A protein surface made largely of polar loops poses a hard chemical problem. Its amides, hydroxyls and charges are already well served by water, so a binder must replace the hydrogen bonds it displaces while covering what little nonpolar surface is on offer. The site considered here, on a DUF2769 domain-containing protein from an unclassified Methanosarcina, is of this kind.

Target sequence: MSNDRDTTTGEEKPITPRDRNISFERETNFAVPYSRENINRCRCPQCPVQADSKCVKDKLDNLKKEMDILPADEVPEPDDVPGAYCSTGRAVCKDLNPGRQCICNTCDVWKEYLLENGKPSQYFCQNGPAT

The starting binder is a helical miniprotein of 88 residues: SYEAILRALLENLESEEDVIFLMAYMEMLRENAGSMSAEEREALLEVLQEMGRNMDKYNDFLEELGVKDLLPEFYREMSELNDEIEAQ

A model of the two together, with the target as the first chain:
Amino acid sequence: MSNDRDTTTGEEKPITPRDRNISFERETNFAVPYSRENINRCRCPQCPVQADSKCVKDKLDNLKKEMDILPADEVPEPDDVPGAYCSTGRAVCKDLNPGRQCICNTCDVWKEYLLENGKPSQYFCQNGPAT
Amino acid sequence: SYEAILRALLENLESEEDVIFLMAYMEMLRENAGSMSAEEREALLEVLQEMGRNMDKYNDFLEELGVKDLLPEFYREMSELNDEIEAQ
């Protein structure tokens, strides 16, 4: 056992039978990139689940300022964004109302990444990203 | 109590018929929200928030039952009940 170093054999991927394994890619394709584009498309800032949260309101006010000064190719820390939970995980704000209507199904990110087929398919702020 | 029955229905989901009955029960609760006490309303709001917090569980379950196309109605029934109780 002389070689117990962590090796990703990782080089090239070869050979997924790319187009023929679309269903397998779809099962893993719920991984929503954490990007400025997806943050900007996110509907969570308008979501009833977050509408009465002071924690979210304060984060949104701060986020406006932060996004104005961040270089365009940089993203805020996930915990500073009250959204994009389909990418980053559960909300850190504890004063959300998850009995209200989630509107992620109106979101272009949700449609693009086929999240209606995920588990969960909505309420990512409470349950984390789809798998 | 209303809350106890809702919790029992959620805990004993075993079939498509149970999901349909649960949604019908939530609709009945919404129709009767105006006659509930403050304590009954608060208890139901807590269950509804727990449902949203555990939605991945219900997603998994409806998929296992082969009725995941009921998820939009399930979300709607939950949120409409929540909104009606909050409006009281």

All structures and outcomes below are computed predictions, and none has been tested at the bench. The binder's third and fourth helices face target residues 97 to 101 and 116 to 127. Each design is made from, and compared with, the best sequence so far, called the parent sequence.

The first design carries Asp56Asn, in helix 3, where the aspartate rests against target Asn127 and shares a backbone hydrogen bond with it. The design is far inferior by the score. No reliable bound arrangement emerges, so the contacts cannot show why removing this charge matters in the starting sequence.

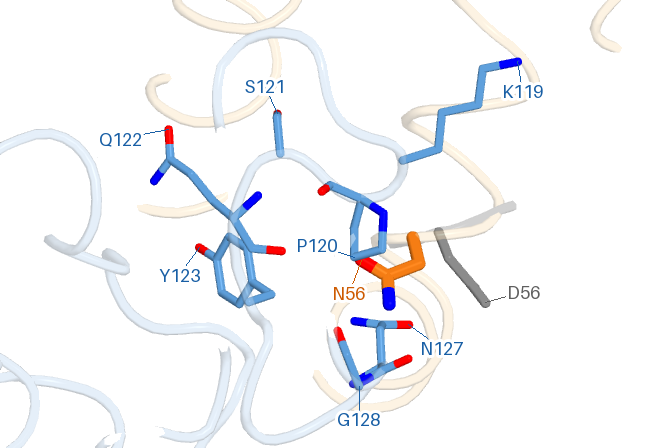
Asp56Asn is overlaid on the parent's pose near target Lys119 to Tyr123 and Asn127, with the old side chain gray, the new one orange and target residues blue. Here and below, any dashes link polar atoms that lie close in one sampled model; only those that persist from model to model count as bonds in the text.

Met55Trp alters the neighboring binder residue, which lies against the ring of target Tyr123. The edit is expected to hurt greatly, and the binder's placement becomes uncertain. A rigid indole may be too bulky for a space that a flexible, unbranched chain can occupy.

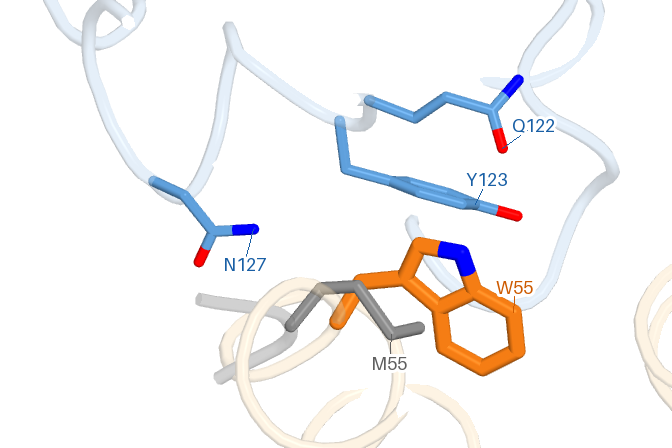
Met55Trp is shown with target Gln122, Tyr123 and Asn127.

Asp60Met replaces a helix 3 carboxylate that only grazes target Lys119. This design is far inferior by the score and yields no trustworthy complex. Lost attraction to the lysine may contribute, although so slight a contact hardly explains the size of the effect.

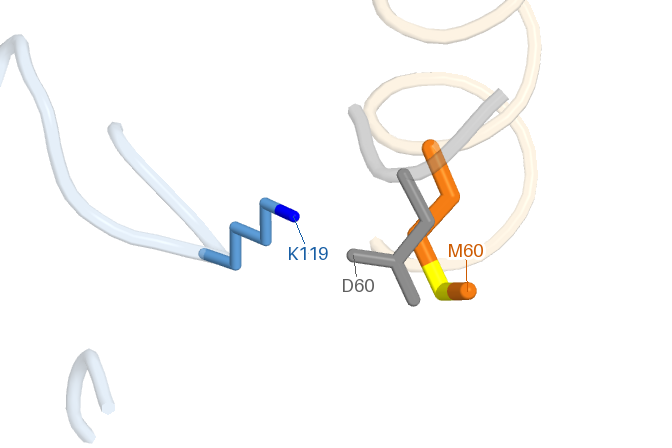
Asp60Met is shown with target Lys119.

Glu63Gly removes a helix 3 side chain that leans on the same lysine and forms a salt bridge with it. The design is superior by the score and becomes the parent sequence. Glycine makes no lasting target contact, but binder Asp60 now settles against Lys119. An exposed salt bridge may be worth little when another acid is nearby, though this does not fully explain a gain.

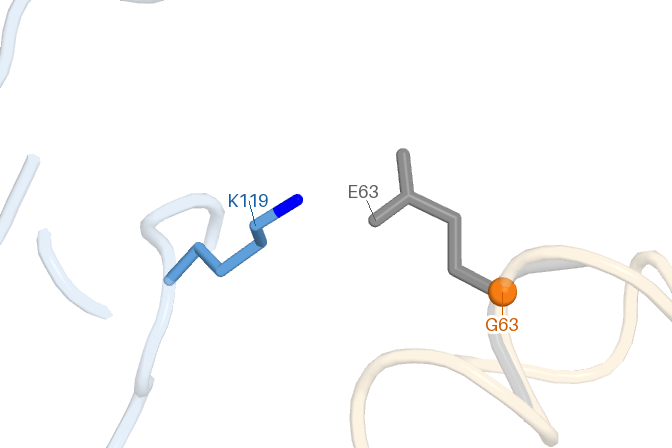
Glu63Gly is shown with target Lys119.

Asn59Glu lengthens and charges a helix 3 residue that hydrogen bonds to target Ser121. The edit is expected to help and is carried forward. Glu59 lies against target Pro120 and Ser121, bonding to the serine and to the backbone of Ser121 and Gln122. Backbone bonding to target Asn127 shifts from binder Gly52 and Met55 to Arg53, and Asp60 eases away from Lys119. The longer side chain probably reaches the loop's backbone more comfortably.

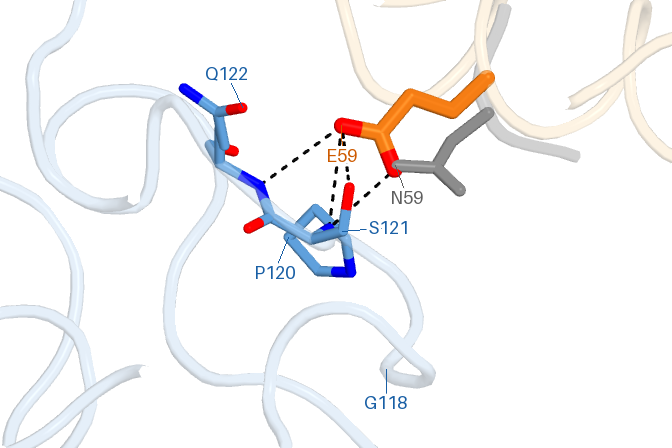
Asn59Glu is shown with target Gly118, Pro120, Ser121 and Gln122.

In helix 4, Asn82His changes a residue that sits against target Gly99. The design is inferior by the score. Histidine keeps that contact, touches target Arg100 and hydrogen bonds to target Asn97, which also gains a bond from binder Gln49. Added contacts need not mean a better fit, and the ring may crowd this loop.

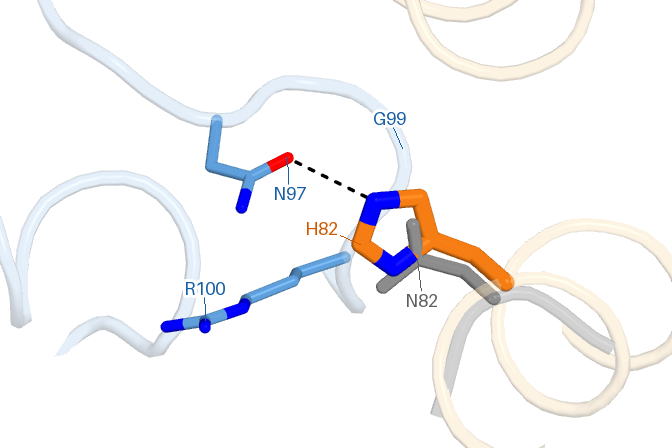
Asn82His is shown with target Asn97, Gly99 and Arg100.

Arg53Leu/Met55Lys/Glu86Tyr spans both helices. In the parent sequence, Arg53 touches target Pro98 and has a backbone bond with Asn127, Met55 meets Tyr123, and Glu86 bonds to Asn97 while pairing with the charge of Arg100. Together the edits are expected to hurt severely, and no dependable binding geometry is found. Both packing and charge pairing may suffer, but no single edit can be blamed.

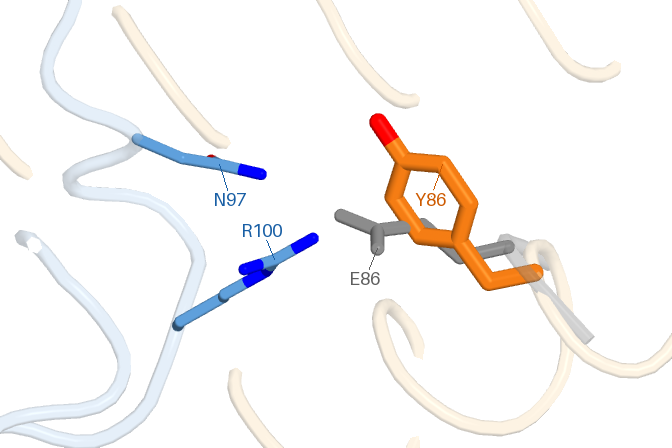
Glu86Tyr is overlaid on the parent's pose beside target Asn97 and Arg100.

Met55Gln puts an amide in place of the thioether beside target Tyr123. The design is about level by the score, and methionine stays. Glutamine touches target Gln122 as well as Tyr123, and binder Asp60 gains a salt bridge to Lys119. Against this, binder Asp56 and Glu59 lose their backbone bonds with Asn127 and Gln122 respectively, and binder Tyr75 leaves Gln122. A slender shape seems to matter more at position 55 than strict hydrophobicity.

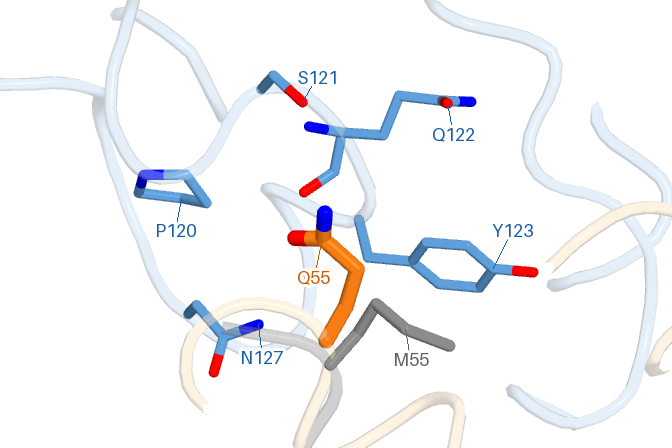
Met55Gln is shown with target Pro120 to Tyr123 and Asn127.

Tyr75Phe/Asn82Tyr/Glu86Tyr edits helix 4, where Tyr75 covers target Gln122 and Tyr123, Asn82 meets Gly99, and Glu86 engages Asn97 and Arg100. The design is far inferior by the score. Phe75 keeps the same partners, and Tyr82 adds contacts with Asn97 and Arg100, but Tyr86 merely brushes target Asp52. Binder Asp83 takes over the salt bridge to Arg100, and binder Gln49 bonds to Asn97 and the Gly99 backbone. Bulk at 82 and the missing carboxylate at 86 are plausible causes that cannot be separated here.

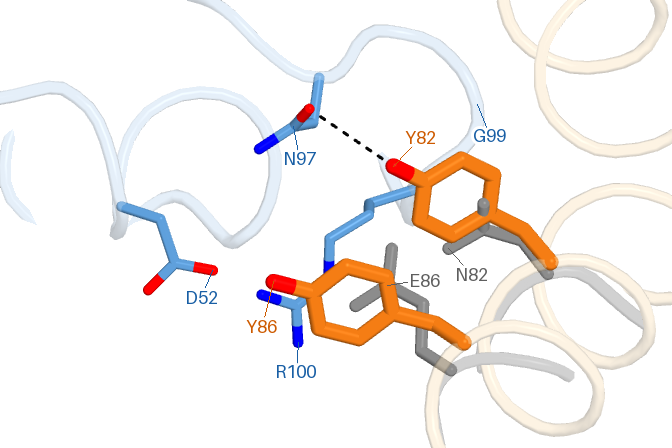
Asn82Tyr and Glu86Tyr are shown with target Asp52, Asn97, Gly99 and Arg100.

Ala43Arg/Met55Asn/Asn82Glu changes a helix 3 alanine with no regular target partner, along with the residues facing target Tyr123 and Gly99. The combination is expected to hurt badly, leaving the complex poorly defined. A shorter chain at 55 or a longer one at 82 could spoil the fit, although neither is isolated.

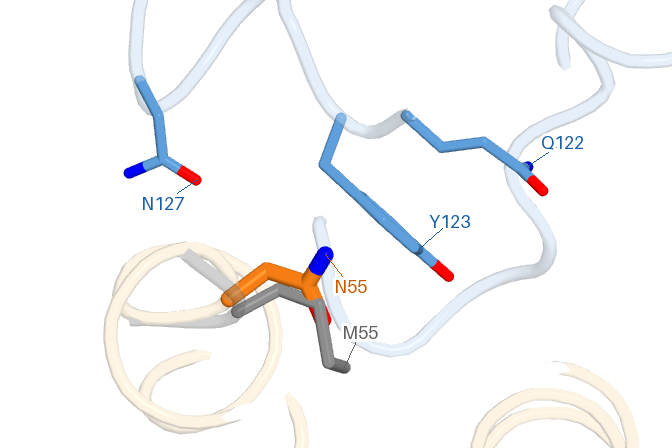
Met55Asn is overlaid on the parent's pose beside target Gln122, Tyr123 and Asn127.

Asp56Asn is now made in the parent sequence containing Glu59 and Gly63, where the aspartate touches target Asn127 and bonds to it through both backbone and side chain. The design is essentially unchanged by the score and is not adopted. Asparagine preserves all these contacts. Since the same edit is so costly in the starting sequence, its effect depends on context, perhaps because Glu59 now steadies the interface.

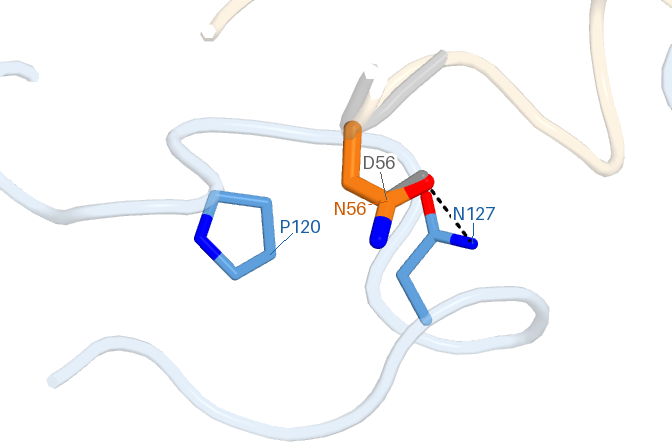
Asp56Asn is shown with target Pro120 and Asn127.

Asn82Arg places a long cation where the small amide meets target Gly99. The design is far inferior by the score, and the binder cannot be placed with confidence. Crowding would agree with the histidine result, and repulsion from target Arg100 may add to it.

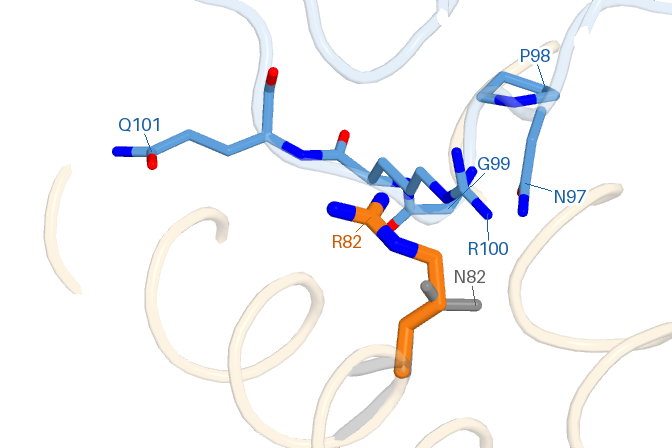
Asn82Arg is overlaid on the parent's pose beside target Asn97 to Gln101.

Lys68Pro alters a helix 4 residue that skims target Glu116, Asn117 and Gly118. The edit is expected to hurt greatly. Proline has no persistent target contact, and binder Ser79 loses its contact with target Arg100. Because proline restricts the backbone and lacks an amide hydrogen, it may shift the helix as a whole.

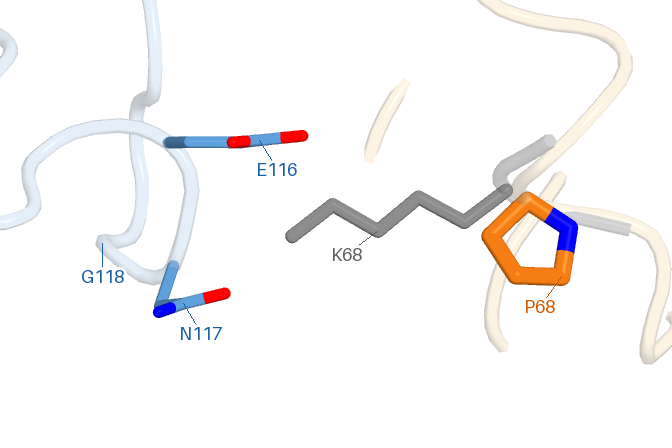
Lys68Pro is shown with target Glu116, Asn117 and Gly118.

Gly52Asn adds a side chain where helix 3 lightly touches target Pro98, Tyr123, Gln126 and Asn127. The design is far inferior by the score, with no convincing bound structure. Glycine probably allows a close approach that a side chain of this size obstructs.

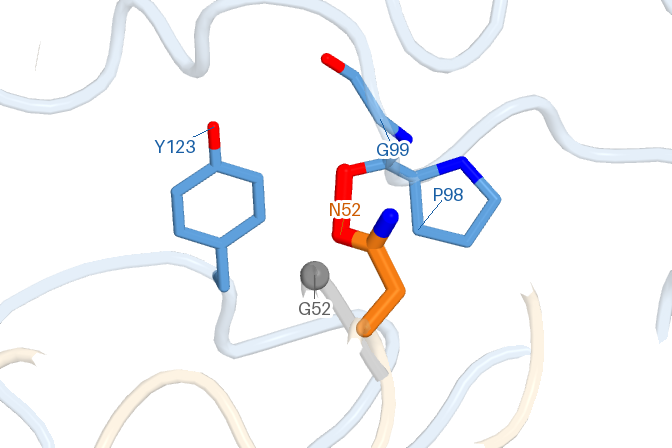
Gly52Asn is shown with target Pro98, Gly99 and Tyr123.

Glu59Gln neutralizes the residue that lies on target Pro120 and bonds to Ser121 and the Gln122 backbone. The edit is expected to make little difference, and glutamate is retained. Glutamine keeps the Pro120 and Ser121 contacts and trades the backbone bond to Gln122 for one to target Gly118. This suggests that the advantage over asparagine comes from reach and hydrogen bonding more than from charge.

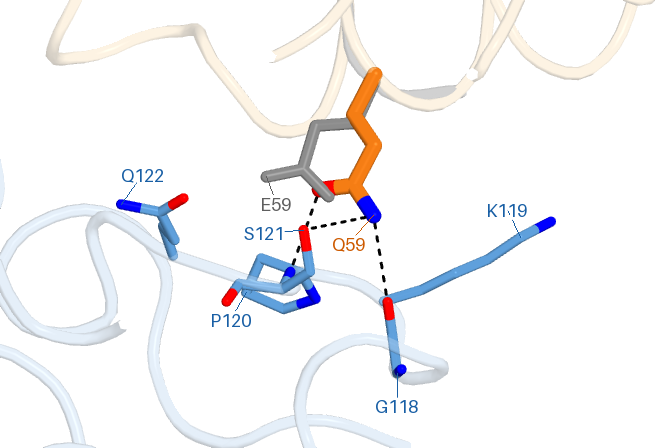
Glu59Gln is shown with target Gly118 to Gln122.

Phe61Ile/Gly63Glu/Tyr75Ile changes two helix 3 residues without lasting target contacts, together with the tyrosine covering target Gln122 and Tyr123. The design is superior by the score and becomes the parent sequence. Ile61 stays out of the interface, Glu63 restores the salt bridge to Lys119, and Ile75 touches only Tyr123. Binder Ser79 gains a hydrogen bond to target Gln101, while binder Met78 leaves Tyr123 and Glu59 loses its bond to the Gln122 backbone. The smaller isoleucines may let the helices seat differently, but the credit belongs to the set, particularly as removing Glu63 is favorable in an earlier background.

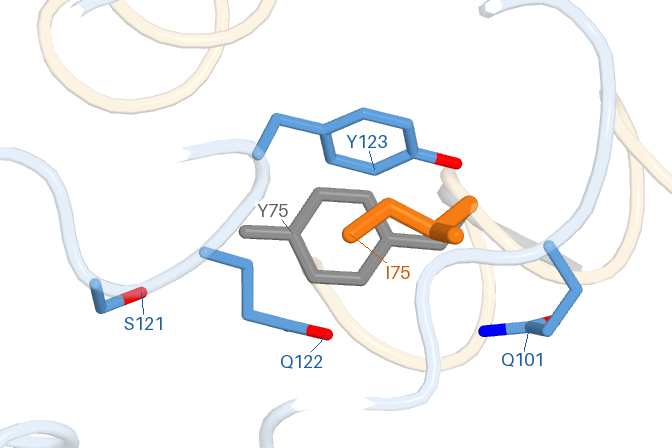
Tyr75Ile is shown with target Gln101, Ser121, Gln122 and Tyr123.

Glu59Leu/Asp83Trp/Glu86Gly replaces three binder acids: Glu59 engages target Pro120 and Ser121, Asp83 just reaches Arg100, and Glu86 holds Asn97 and Arg100. The edits are expected to hurt severely, and no credible complex results. Losing polar anchors on both target loops is a likely cause, though the share of each edit is unknown.

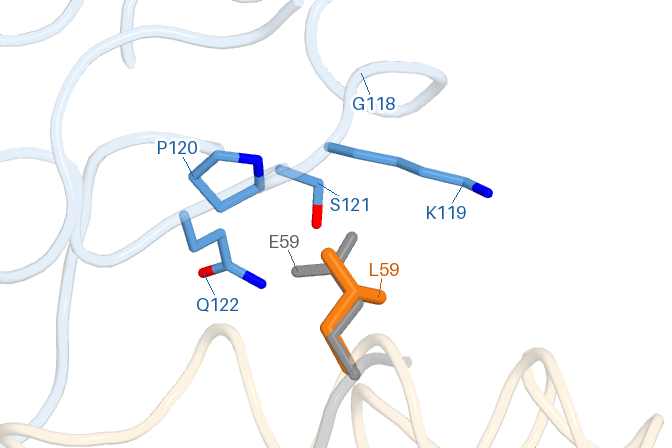
Glu59Leu is overlaid on the parent's pose beside target Gly118 to Gln122.

The best design overall is therefore the one produced by Phe61Ile/Gly63Glu/Tyr75Ile. With position 63 back to glutamate, it differs from the start by Asn59Glu/Phe61Ile/Tyr75Ile. It is far superior to the start by the score, and its interface is predicted with confidence.

Its sequence is: SYEAILRALLENLESEEDVIFLMAYMEMLRENAGSMSAEEREALLEVLQEMGRNMDKYEDILEELGVKDLLPEFIREMSELNDEIEAQ

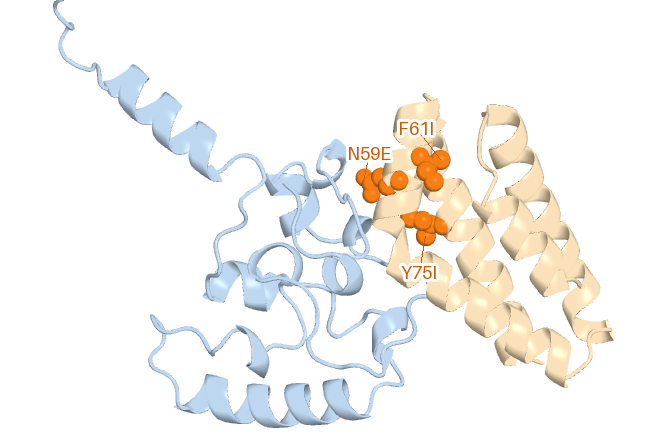
The whole final complex is shown with the target pale blue, the binder pale orange and the side chains that differ from the start as orange spheres.

Against this target, the predictions favor a binder that engages both loops with polar groups and packs modestly sized side chains around Tyr123. Binder position 59 is best served by glutamate or glutamine, long enough to hydrogen bond with target Ser121 and the nearby backbone. At the other loop, the best design uses Glu86 against target Asn97 and Arg100, Ser79 against Gln101, Gln49 and Arg53 against Pro98, and Met78 and a compact Asn82 against Gly99. Binder Asp56 holds target Asn127, with asparagine tolerated in only one of the two backgrounds tried, while the salt bridge from position 63 appears optional. Beside target Tyr123, the predictions favor methionine or glutamine at 55, and isoleucine at 75 in company with Ile61 and Glu63. They argue for keeping Gly52 and Asp60, and for avoiding tryptophan at 55, larger residues at 82, proline at 68 and combinations that strip the polar groups from 59 or 86.